# A nanobody against a bacterial UDP-N-acetylglucosamine kinase

The target was a bacterial UDP-N-acetylglucosamine kinase.

Target sequence: MYVVGGPSGSGKSILFPPDRFGVDFFYVDWRAAELHGSPQGIPPEVRRKAGQECESFIESHILDRKSFATETTLRTKVALSQATRARANGFQTTLIYVSTDDPDVNVSRVTARGLAGGHCAPEPEIRAIYAASLRNLPAAVRVFDRVECFDTTPHGTRPSQVATFAAGELSRVACARPTWINELLRCCDQTTPL

Starting nanobody, numbered sequentially like the target: EVQLVESGGGLVQPGGSLRLSCAASGFTISIYFMAWFRQAPGKEREGVSGIIAAFGTTYYADSVKGRFTISSDNAKNTVYLQMNSLRPEDTAVYYCARRYLYGIRLFSTSAPDYWGKGTLVTVSS

Predicted starting complex, target first:
């Protein structure tokens, strides 16, 4: 089980395309756009339908013991529950987490994508997703067998791998690391129940 | 109403180049995985290259990596396949296809919901 996670506008799909892992995949936002016929103006009922299809995809792959990949913002703990279920069925679980060090970067990227006719959201929603995603990341480190953290603060530069966690423990960290990695390390060093 | 029209096939010498075009109508290519498949005589249809036009993200079969380049022009609703350093083994009918971005492997022949009629590429001396 692979999950590509992180706030909207972090560059998840560009840098970690669905075929990178060589497995079956489901990207909810792309499915919602397909159902609607546009990446913009997607009604809530279409988003719910795409989410239901994603849950059926995950359930069938877990039951059939077939490897798969999904994408999440990590604004909720739904991906953590999915990873817990997959682990209970003998899956190895990896989170590829992609973020920026500044939510203004995320707002700029999503807004520019929207002006170019792509998927977009209001600025307050983008900022709320950014905050919620990073708030849920420490719990994801404890749930996933492996978490690989990447920073895309900004420009056309390659993503920088800034940390790796294995079995909830830090196994690698970059010398020059973003603020959100330092906050993650502080949260992971504290004895806080899940 | 959904149509995929391939063009640019023909006869070319080994080491030569061709550019295939897939003009799409009845839908917007940007929200789909747009792909090229090929079928050599007596062989099964196989994936060659694909693009997610909204992001310009590209995929290649190992047999064509470094020789073939996929691109798109969203304003023309058209996908292109630039084929360089052509070999006799590249002789096939080339099909443009559309599929959803979810489910089974990107190049499964059961995944596309629409196919073009194909364009013949012949590579011979």
């Amino acid at each position: 089980m692979y999950v590509v996670g992180g706030p909207s506008g972090s560059g998840k799909s560009i840098l970690f395309p669905p075929d990178r892992f060589g497995v079956d995949f489901f990207y909810v936002d792309w499915r919602a756009a397909e159902l609607h016929g546009s990446p913009q103006g997607i009604p809530p009922e279409v988003r719910r339908k795409a989410g239901q299809e994603c849950e059926s995809f995950i359930e069938s792959h877990i039951l059939d013991r077939k490897s798969f990949a999904t994408e999440t913002t990590l604004r909720t703990k739904v991906a953590l529950s999915q990873a817990t279920r997959a682990r209970a069925n003998g899956f190895q679980t990896t989170l590829i987490y992609v973020s920026t060090d500044d939510p203004d970067v995320n707002v700029s990227r999503v807004t520019a994508r929207g002006l170019a006719g792509g998927h977009c959201a209001p600025e307050p929603e983008i900022r709320a997703i950014y905050a919620a995603s990073l708030r849920n990341l420490p719990a994801a480190v404890r749930v996933f067998d492996r978490v690989e953290c990447f920073d895309t603060t900004p420009h056309g530069t390659r993503p920088s791998q800034v940390a790796t966690f294995a079995a909830g423990e830090l196994s690698r960290v970059a010398c020059a690391r973003p603020t959100w990695i330092n906050e993650l390390l502080r949260c992971c060093d504290q004895t806080t129940p899940l | 109403e959904v149509q995929l029209v391939e063009s640019g096939g023909g006869l070319v010498q080994p080491g030569g180049s061709l550019r295939l075009s897939c003009a799409a109508s009845g839908f917007t290519i940007s929200i789909y995985f747009m792909a090229w498949f090929r079928q050599a005589p007596g062989k099964e249809r196989e994936g060659v290259s694909g693009i997610i036009a909204a992001f310009g993200t590209t995929y290649y079969a190992d047999s064509v990596k470094g020789r073939f380049t996929i691109s798109s022009d969203n304003a023309k609703n058209t996908v292109y396949l630039q084929m360089n350093s052509l070999r006799p083994e590249d002789t096939a009918v080339y099909y443009c296809a559309r599929r959803y971005l979810y489910g089974i492997r990107l190049f499964s022949t059961s995944a596309p919901d629409y196919w073009g009629k194909g364009t013949l590429v012949t590579v011979s001396s």

However plausible, the structures and binding effects described here were computed, not measured.

## Positions across the three loops

Trial 1 made I31V+Y100P+Y102V, in the binder's CDR1 and CDR3. The starting design could not be placed reliably on the target, so the old residues had no known partners. The mutations were predicted to strengthen the association greatly, and this variant became the current lead. Binder V31 lay against target A33, E34, G37 and S38, P100 brushed E34, and V102 nestled against F26, Y27 and R31. Smaller side chains may have let the loops approach, and proline may have stiffened CDR3, but no single mutation could be credited.

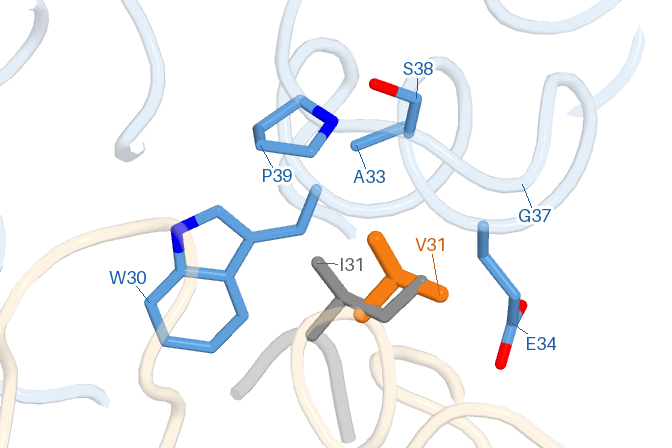
I31V near target A33, E34, G37 and S38, with the old side chain gray, the new one orange and target residues blue. Throughout, dashed lines are the polar contacts of just the one model drawn; the text counts only contacts that most of the models share.

Trial 2 tested F55L+P100S. In CDR2, F55 had rested on target D29, W30, A33 and H119, while P100 had only grazed E34. Relative to the current lead, the pair made the predicted interaction much weaker, and no dependable pose remained. Leucine lacks a flat aromatic face and serine frees the backbone that proline restrains, so either could have been responsible.

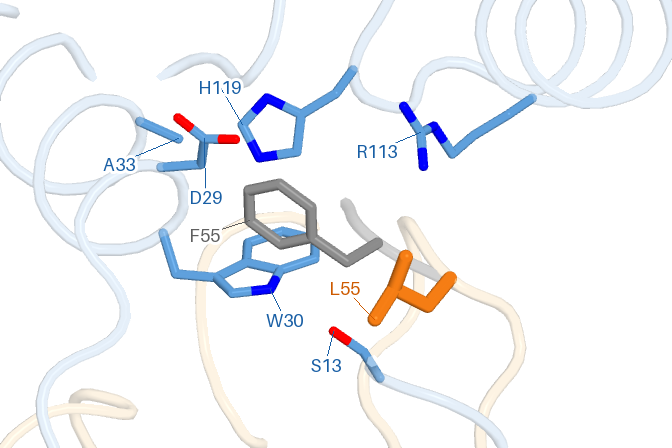
F55L beside target D29, W30, A33 and H119.

## CDR3 beside target F25

Trial 3 introduced G103L+L106H. Binder G103 had formed a backbone-to-backbone hydrogen bond with target F25, and L106 had leaned on D19 and F25. With these mutations, the modelled association seemed to deteriorate sharply, and the binder's position became uncertain. A side chain at 103 may have hindered the close backbone approach, or polar histidine may have been a poor substitute for leucine beside an aromatic ring.

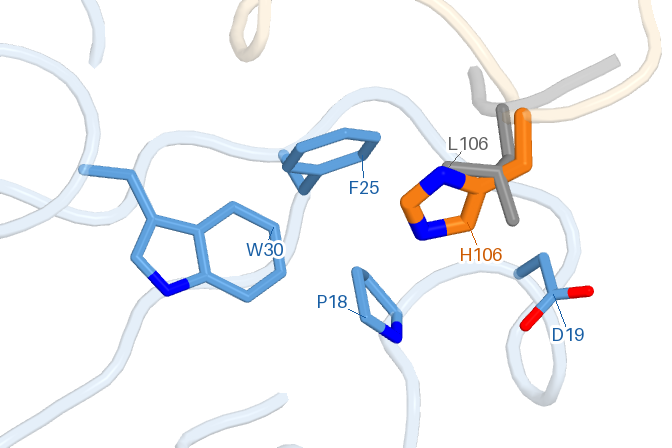
L106H near target P18, D19, F25 and W30.

Trial 4 made I104H, at a binder position that had only skimmed target D24 and F25. By prediction, the mutant should bind more avidly than the current lead, which it replaced. Histidine touched the same residues just as lightly. Elsewhere, binder V31 lost target A33, F55 lost D29, and A54 lost a backbone hydrogen bond to H119. A polar side chain may suit this lightly engaged spot near an aspartate, but the contacts did not explain the gain.

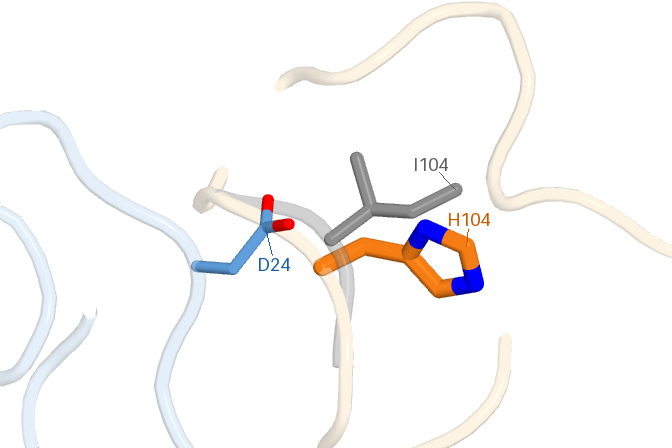
I104H next to target D24.

## CDR1, CDR2 and the target's W30 helix

Trial 5 tested I29L in CDR1, where the isoleucine had made no lasting contact with the target. The mutation did not appreciably alter the predicted association and was not kept. Leucine also stayed clear of the target, as might be expected for an exchange of similar hydrophobic residues outside the interface.

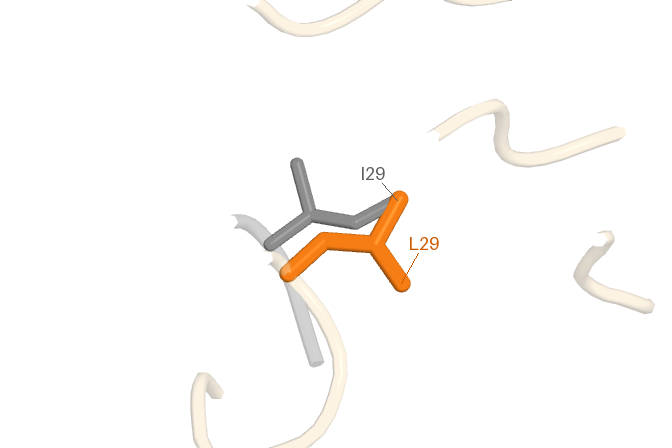
I29L, with no target residue close enough to be drawn.

Trial 6 combined I52V+F55R in CDR2. Both old residues had pressed against target W30, and F55 had also reached A33 and P39. Relative to the current lead, the mutations made the computed interaction weaker. The shorter V52 no longer touched the target steadily, and R55 retained only W30, although binder Y59 gained contact with target D19. Thinner hydrophobic cover around the tryptophan was a likely cause.

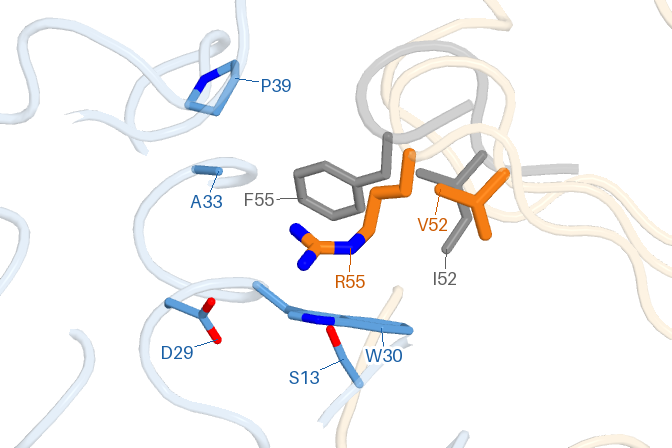
I52V+F55R near target W30, A33 and P39.

Trial 7 made A54M+R105K. Binder A54 had just brushed target P39, while R105 had lain against V23 and made a backbone hydrogen bond to D24. With this pair, the predicted association seemed to improve, and the variant became the current lead. M54 settled onto target A33, and K105 preserved the arginine's contacts and positive charge. Methionine's longer nonpolar reach was a plausible source of the gain, though the mutations were not tested separately.

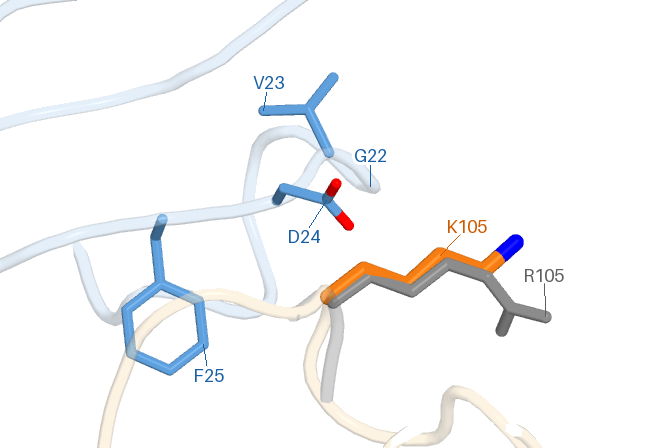
R105K beside target G22, V23, D24 and F25.

## CDR2 and the middle of CDR3

Trial 8 introduced M54L+Y59E+V102I. M54 had touched target A33, Y59 had rested on P18, and V102 had sat among F26, Y27, W30 and R31. According to the prediction, this mutant should bind far less avidly than the current lead. L54 added target P39 and I102 added F25, but E59 gave up the packing on P18 and put its negative charge near D19. Repulsion may have outweighed the extra packing, although the other two side chains could also have fitted poorly.

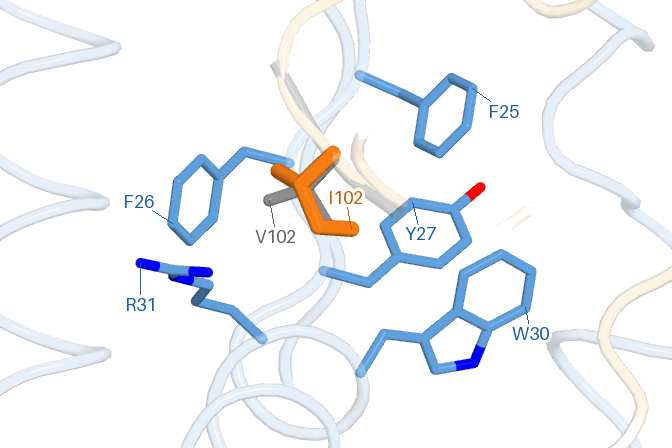
V102I among target F25, F26, Y27, W30 and R31.

Trial 9 tested I52V+L101W+G103S. I52 had contacted target W30, L101 had packed against W30 and E34 with a backbone hydrogen bond to E34, and G103 had bonded to the backbone of F25. The mutations greatly weakened the predicted association, leaving no reliable binding arrangement. Tryptophan may have been too bulky, serine may have disturbed a backbone shape that favors glycine, and valine had already fallen short of W30 in trial 6.

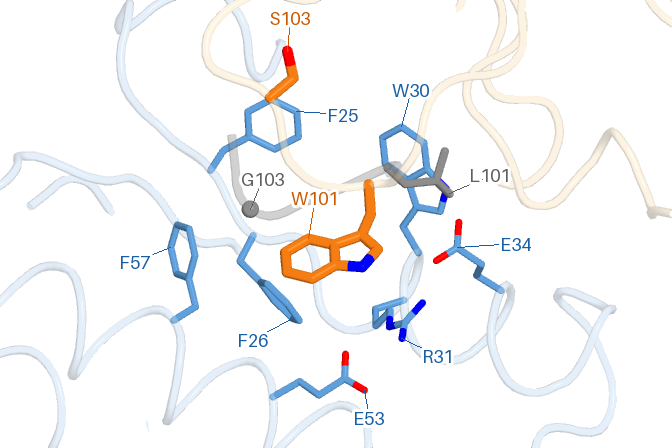
L101W+G103S near target F25, F26, W30 and E34.

Trial 10 made F55Y+Y59F, adding a hydroxyl to one binder ring and removing it from another. F55 had covered target W30 and A33, and Y59 had lain on P18. Relative to the current lead, the exchange made the modelled interaction weaker. Y55 kept W30, touched H119, and hydrogen-bonded to both H119 and the D29 backbone, but it left A33. F59 contacted target P18 and D19. New hydrogen bonds must repay the cost of shedding water, and these perhaps did not, though the missing hydroxyl at 59 could also have mattered.

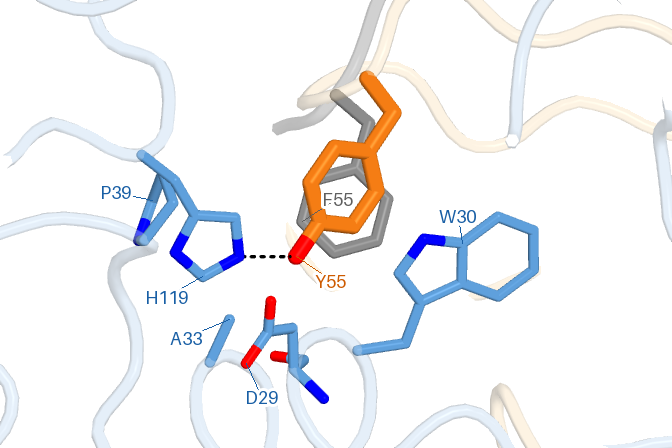
F55Y near target D29, W30, A33 and H119.

Trial 11 combined Y59W+L101G+V102F. Y59 had touched target P18, L101 had engaged W30 and E34, and V102 had met F26, Y27, W30 and R31. With these mutations, the predicted association seemed to deteriorate markedly. W59 spread over target P17, P18 and D19, hydrogen-bonding to D19. Binder V31 gained target S38 and a backbone hydrogen bond to W30 but lost G37, while Y32 gained E34 and F55 lost A33. In CDR3, G101 kept only its backbone bond to target E34, and F102 only F26 and R31. Both positions had thus left W30, a loss that the gains elsewhere apparently could not offset.

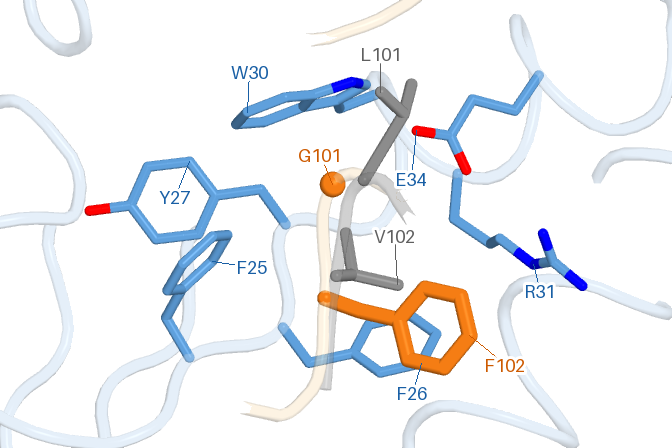
L101G+V102F near target F26, Y27, W30, R31 and E34.

Trial 12 changed three consecutive binder residues with L101F+V102I+G103R. These had respectively held target W30 and E34, the patch around F26 and Y27, and the F25 backbone. The mutant should, as modelled, bind much less avidly than the current lead, and its pose shifted. F101 moved onto target F26, W30 and R31, while I102 merely grazed F25. The backbone bonds at 101 and 103 survived, and R103 added packing on target F26 and a salt bridge to E53. Binder V31 gained target A33, S38 and a backbone bond to W30, but F55 lost A33 and K105 lost V23 and D24. The larger side chains probably pushed CDR3 out of its seat.

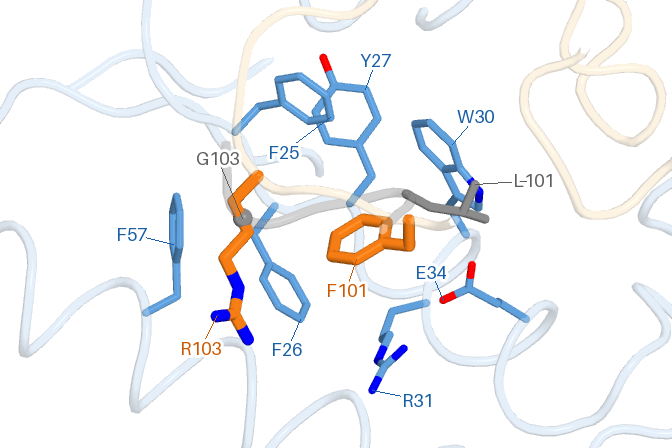
L101F+G103R near target F25, F26, W30, R31 and E34.

## CDR2 from target P18 to P39

Trial 13 tested I52P+Y59H, where the old residues had packed against target W30 and P18 respectively. The pair weakened the predicted association. P52 still touched W30 and binder M54 gained target S38, but H59 only skimmed P17, P18, D19 and W30. The smaller, more polar ring may have covered P18 less well, or proline may have strained the CDR2 backbone.

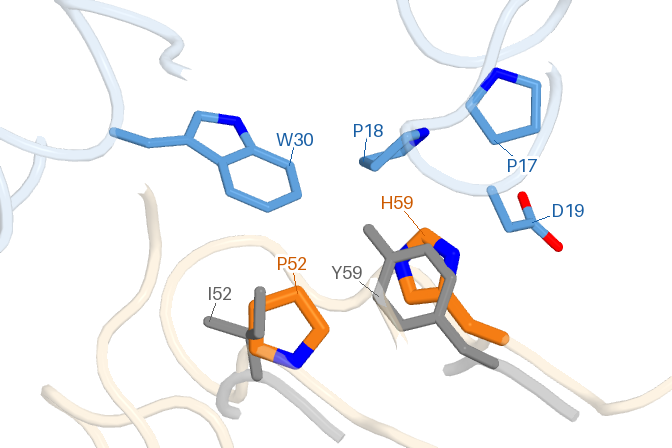
I52P+Y59H near target P17, P18, D19 and W30.

Trial 14 made M54I+R99F. Binder M54 had rested on target A33, and R99 had lightly touched F25. Relative to the current lead, the mutations made the computed interaction far weaker, with no trustworthy pose. Isoleucine branches close to the backbone and may not have fitted where flexible methionine did. Alternatively, losing the arginine may have changed the shape of CDR3.

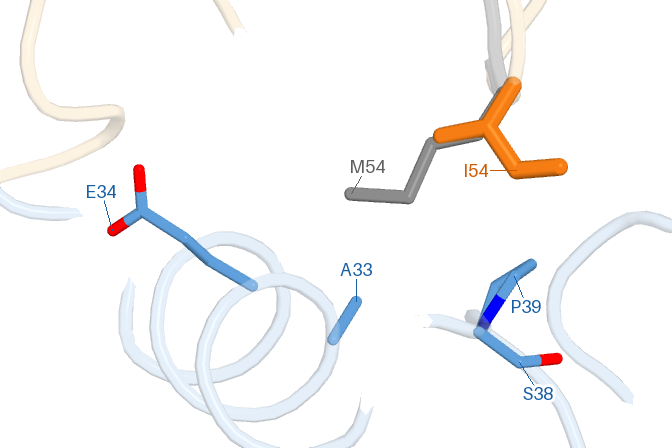
M54I, overlaid on the earlier design's pose, near target A33, E34, S38 and P39.

Trial 15 made M54R alone, again replacing the methionine that lay on target A33. With arginine, the predicted association seemed to deteriorate severely. The pose shifted and R54 contacted target P39 instead, while binder V31 lost G37 and F55 lost A33. This single mutation suggested that a long, charged side chain was a poor match for the small nonpolar surface of A33, even with acidic E34 next door.

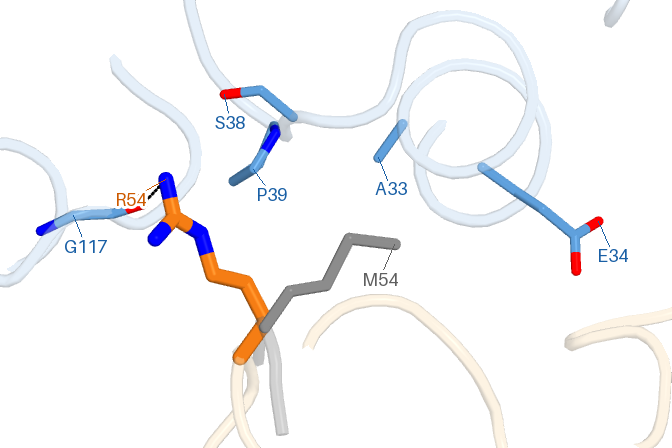
M54R near target A33, E34, S38 and P39.

Trial 16 introduced M54I+F55D+V102A. M54 and F55 had shared target A33, F55 had also covered W30, and V102 had contacted F26, Y27, W30 and R31. By prediction, the mutant should bind far less avidly than the current lead, and it could not be placed with confidence. Aspartate put a charge where a ring had covered hydrophobic surface, alanine offered less packing, and isoleucine repeated a mutation from trial 14. Any of these could have contributed.

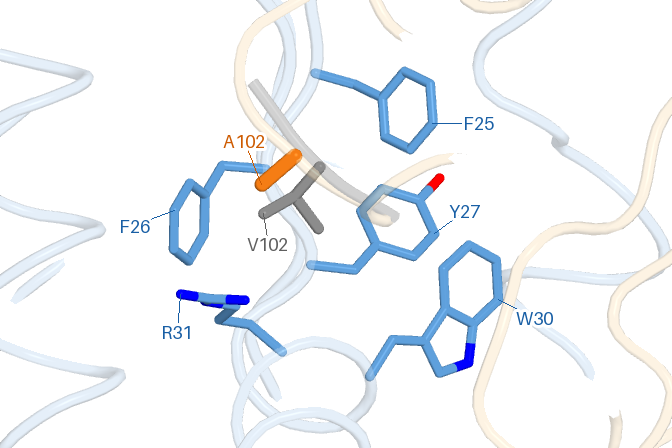
V102A among target F25, F26, Y27, W30 and R31.

## The whole interface

The best design was the one from trial 7, carrying I31V+A54M+Y100P+Y102V+I104H+R105K. It had a confidently modelled interface and was predicted to bind far better than the start.

Final sequence: EVQLVESGGGLVQPGGSLRLSCAASGFTISVYFMAWFRQAPGKEREGVSGIIAMFGTTYYADSVKGRFTISSDNAKNTVYLQMNSLRPEDTAVYYCARRPLVGHKLFSTSAPDYWGKGTLVTVSS

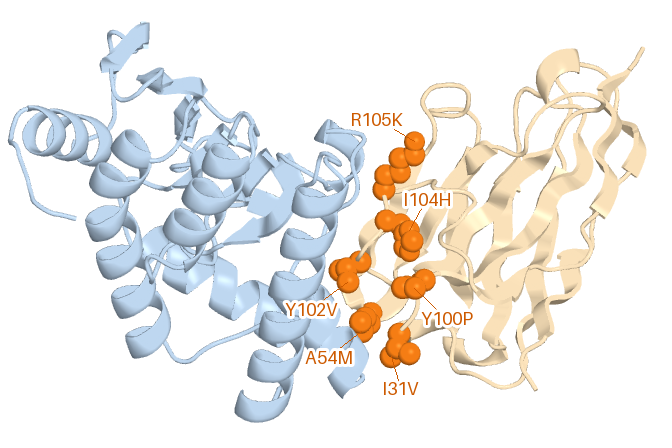
The final complex, with the target pale blue, the binder pale orange and the side chains that differ from the start as orange spheres.

The predictions favored hydrophobic cover of target W30 and its neighbors, supplied by binder I52, F55, L101 and V102. They preferred phenylalanine at 55 and flexible, uncharged methionine at 54 over target A33, with leucine at 101 against E34 and compact valine at 102 against F26, Y27 and R31. Backbone hydrogen bonds tied binder L101 to target E34, G103 to F25 and K105 to D24, and glycine remained the preferred residue at 103. Around the edges, binder V31 met target G37, Y59 covered P18, K105 lay on V23 and L106 touched D19. Histidine was favored over isoleucine at 104, and P100 was retained, though neither made much contact.

The predictions argued against arginine at 54, charge at 55, an acid at 59 near target D19, and extra bulk at 101 to 103 or loss of packing there. Apart from the arginine, these warnings came from combined mutations and are less certain. Added hydrogen bonds or a salt bridge did not rescue variants that disturbed the packing around target W30 and A33.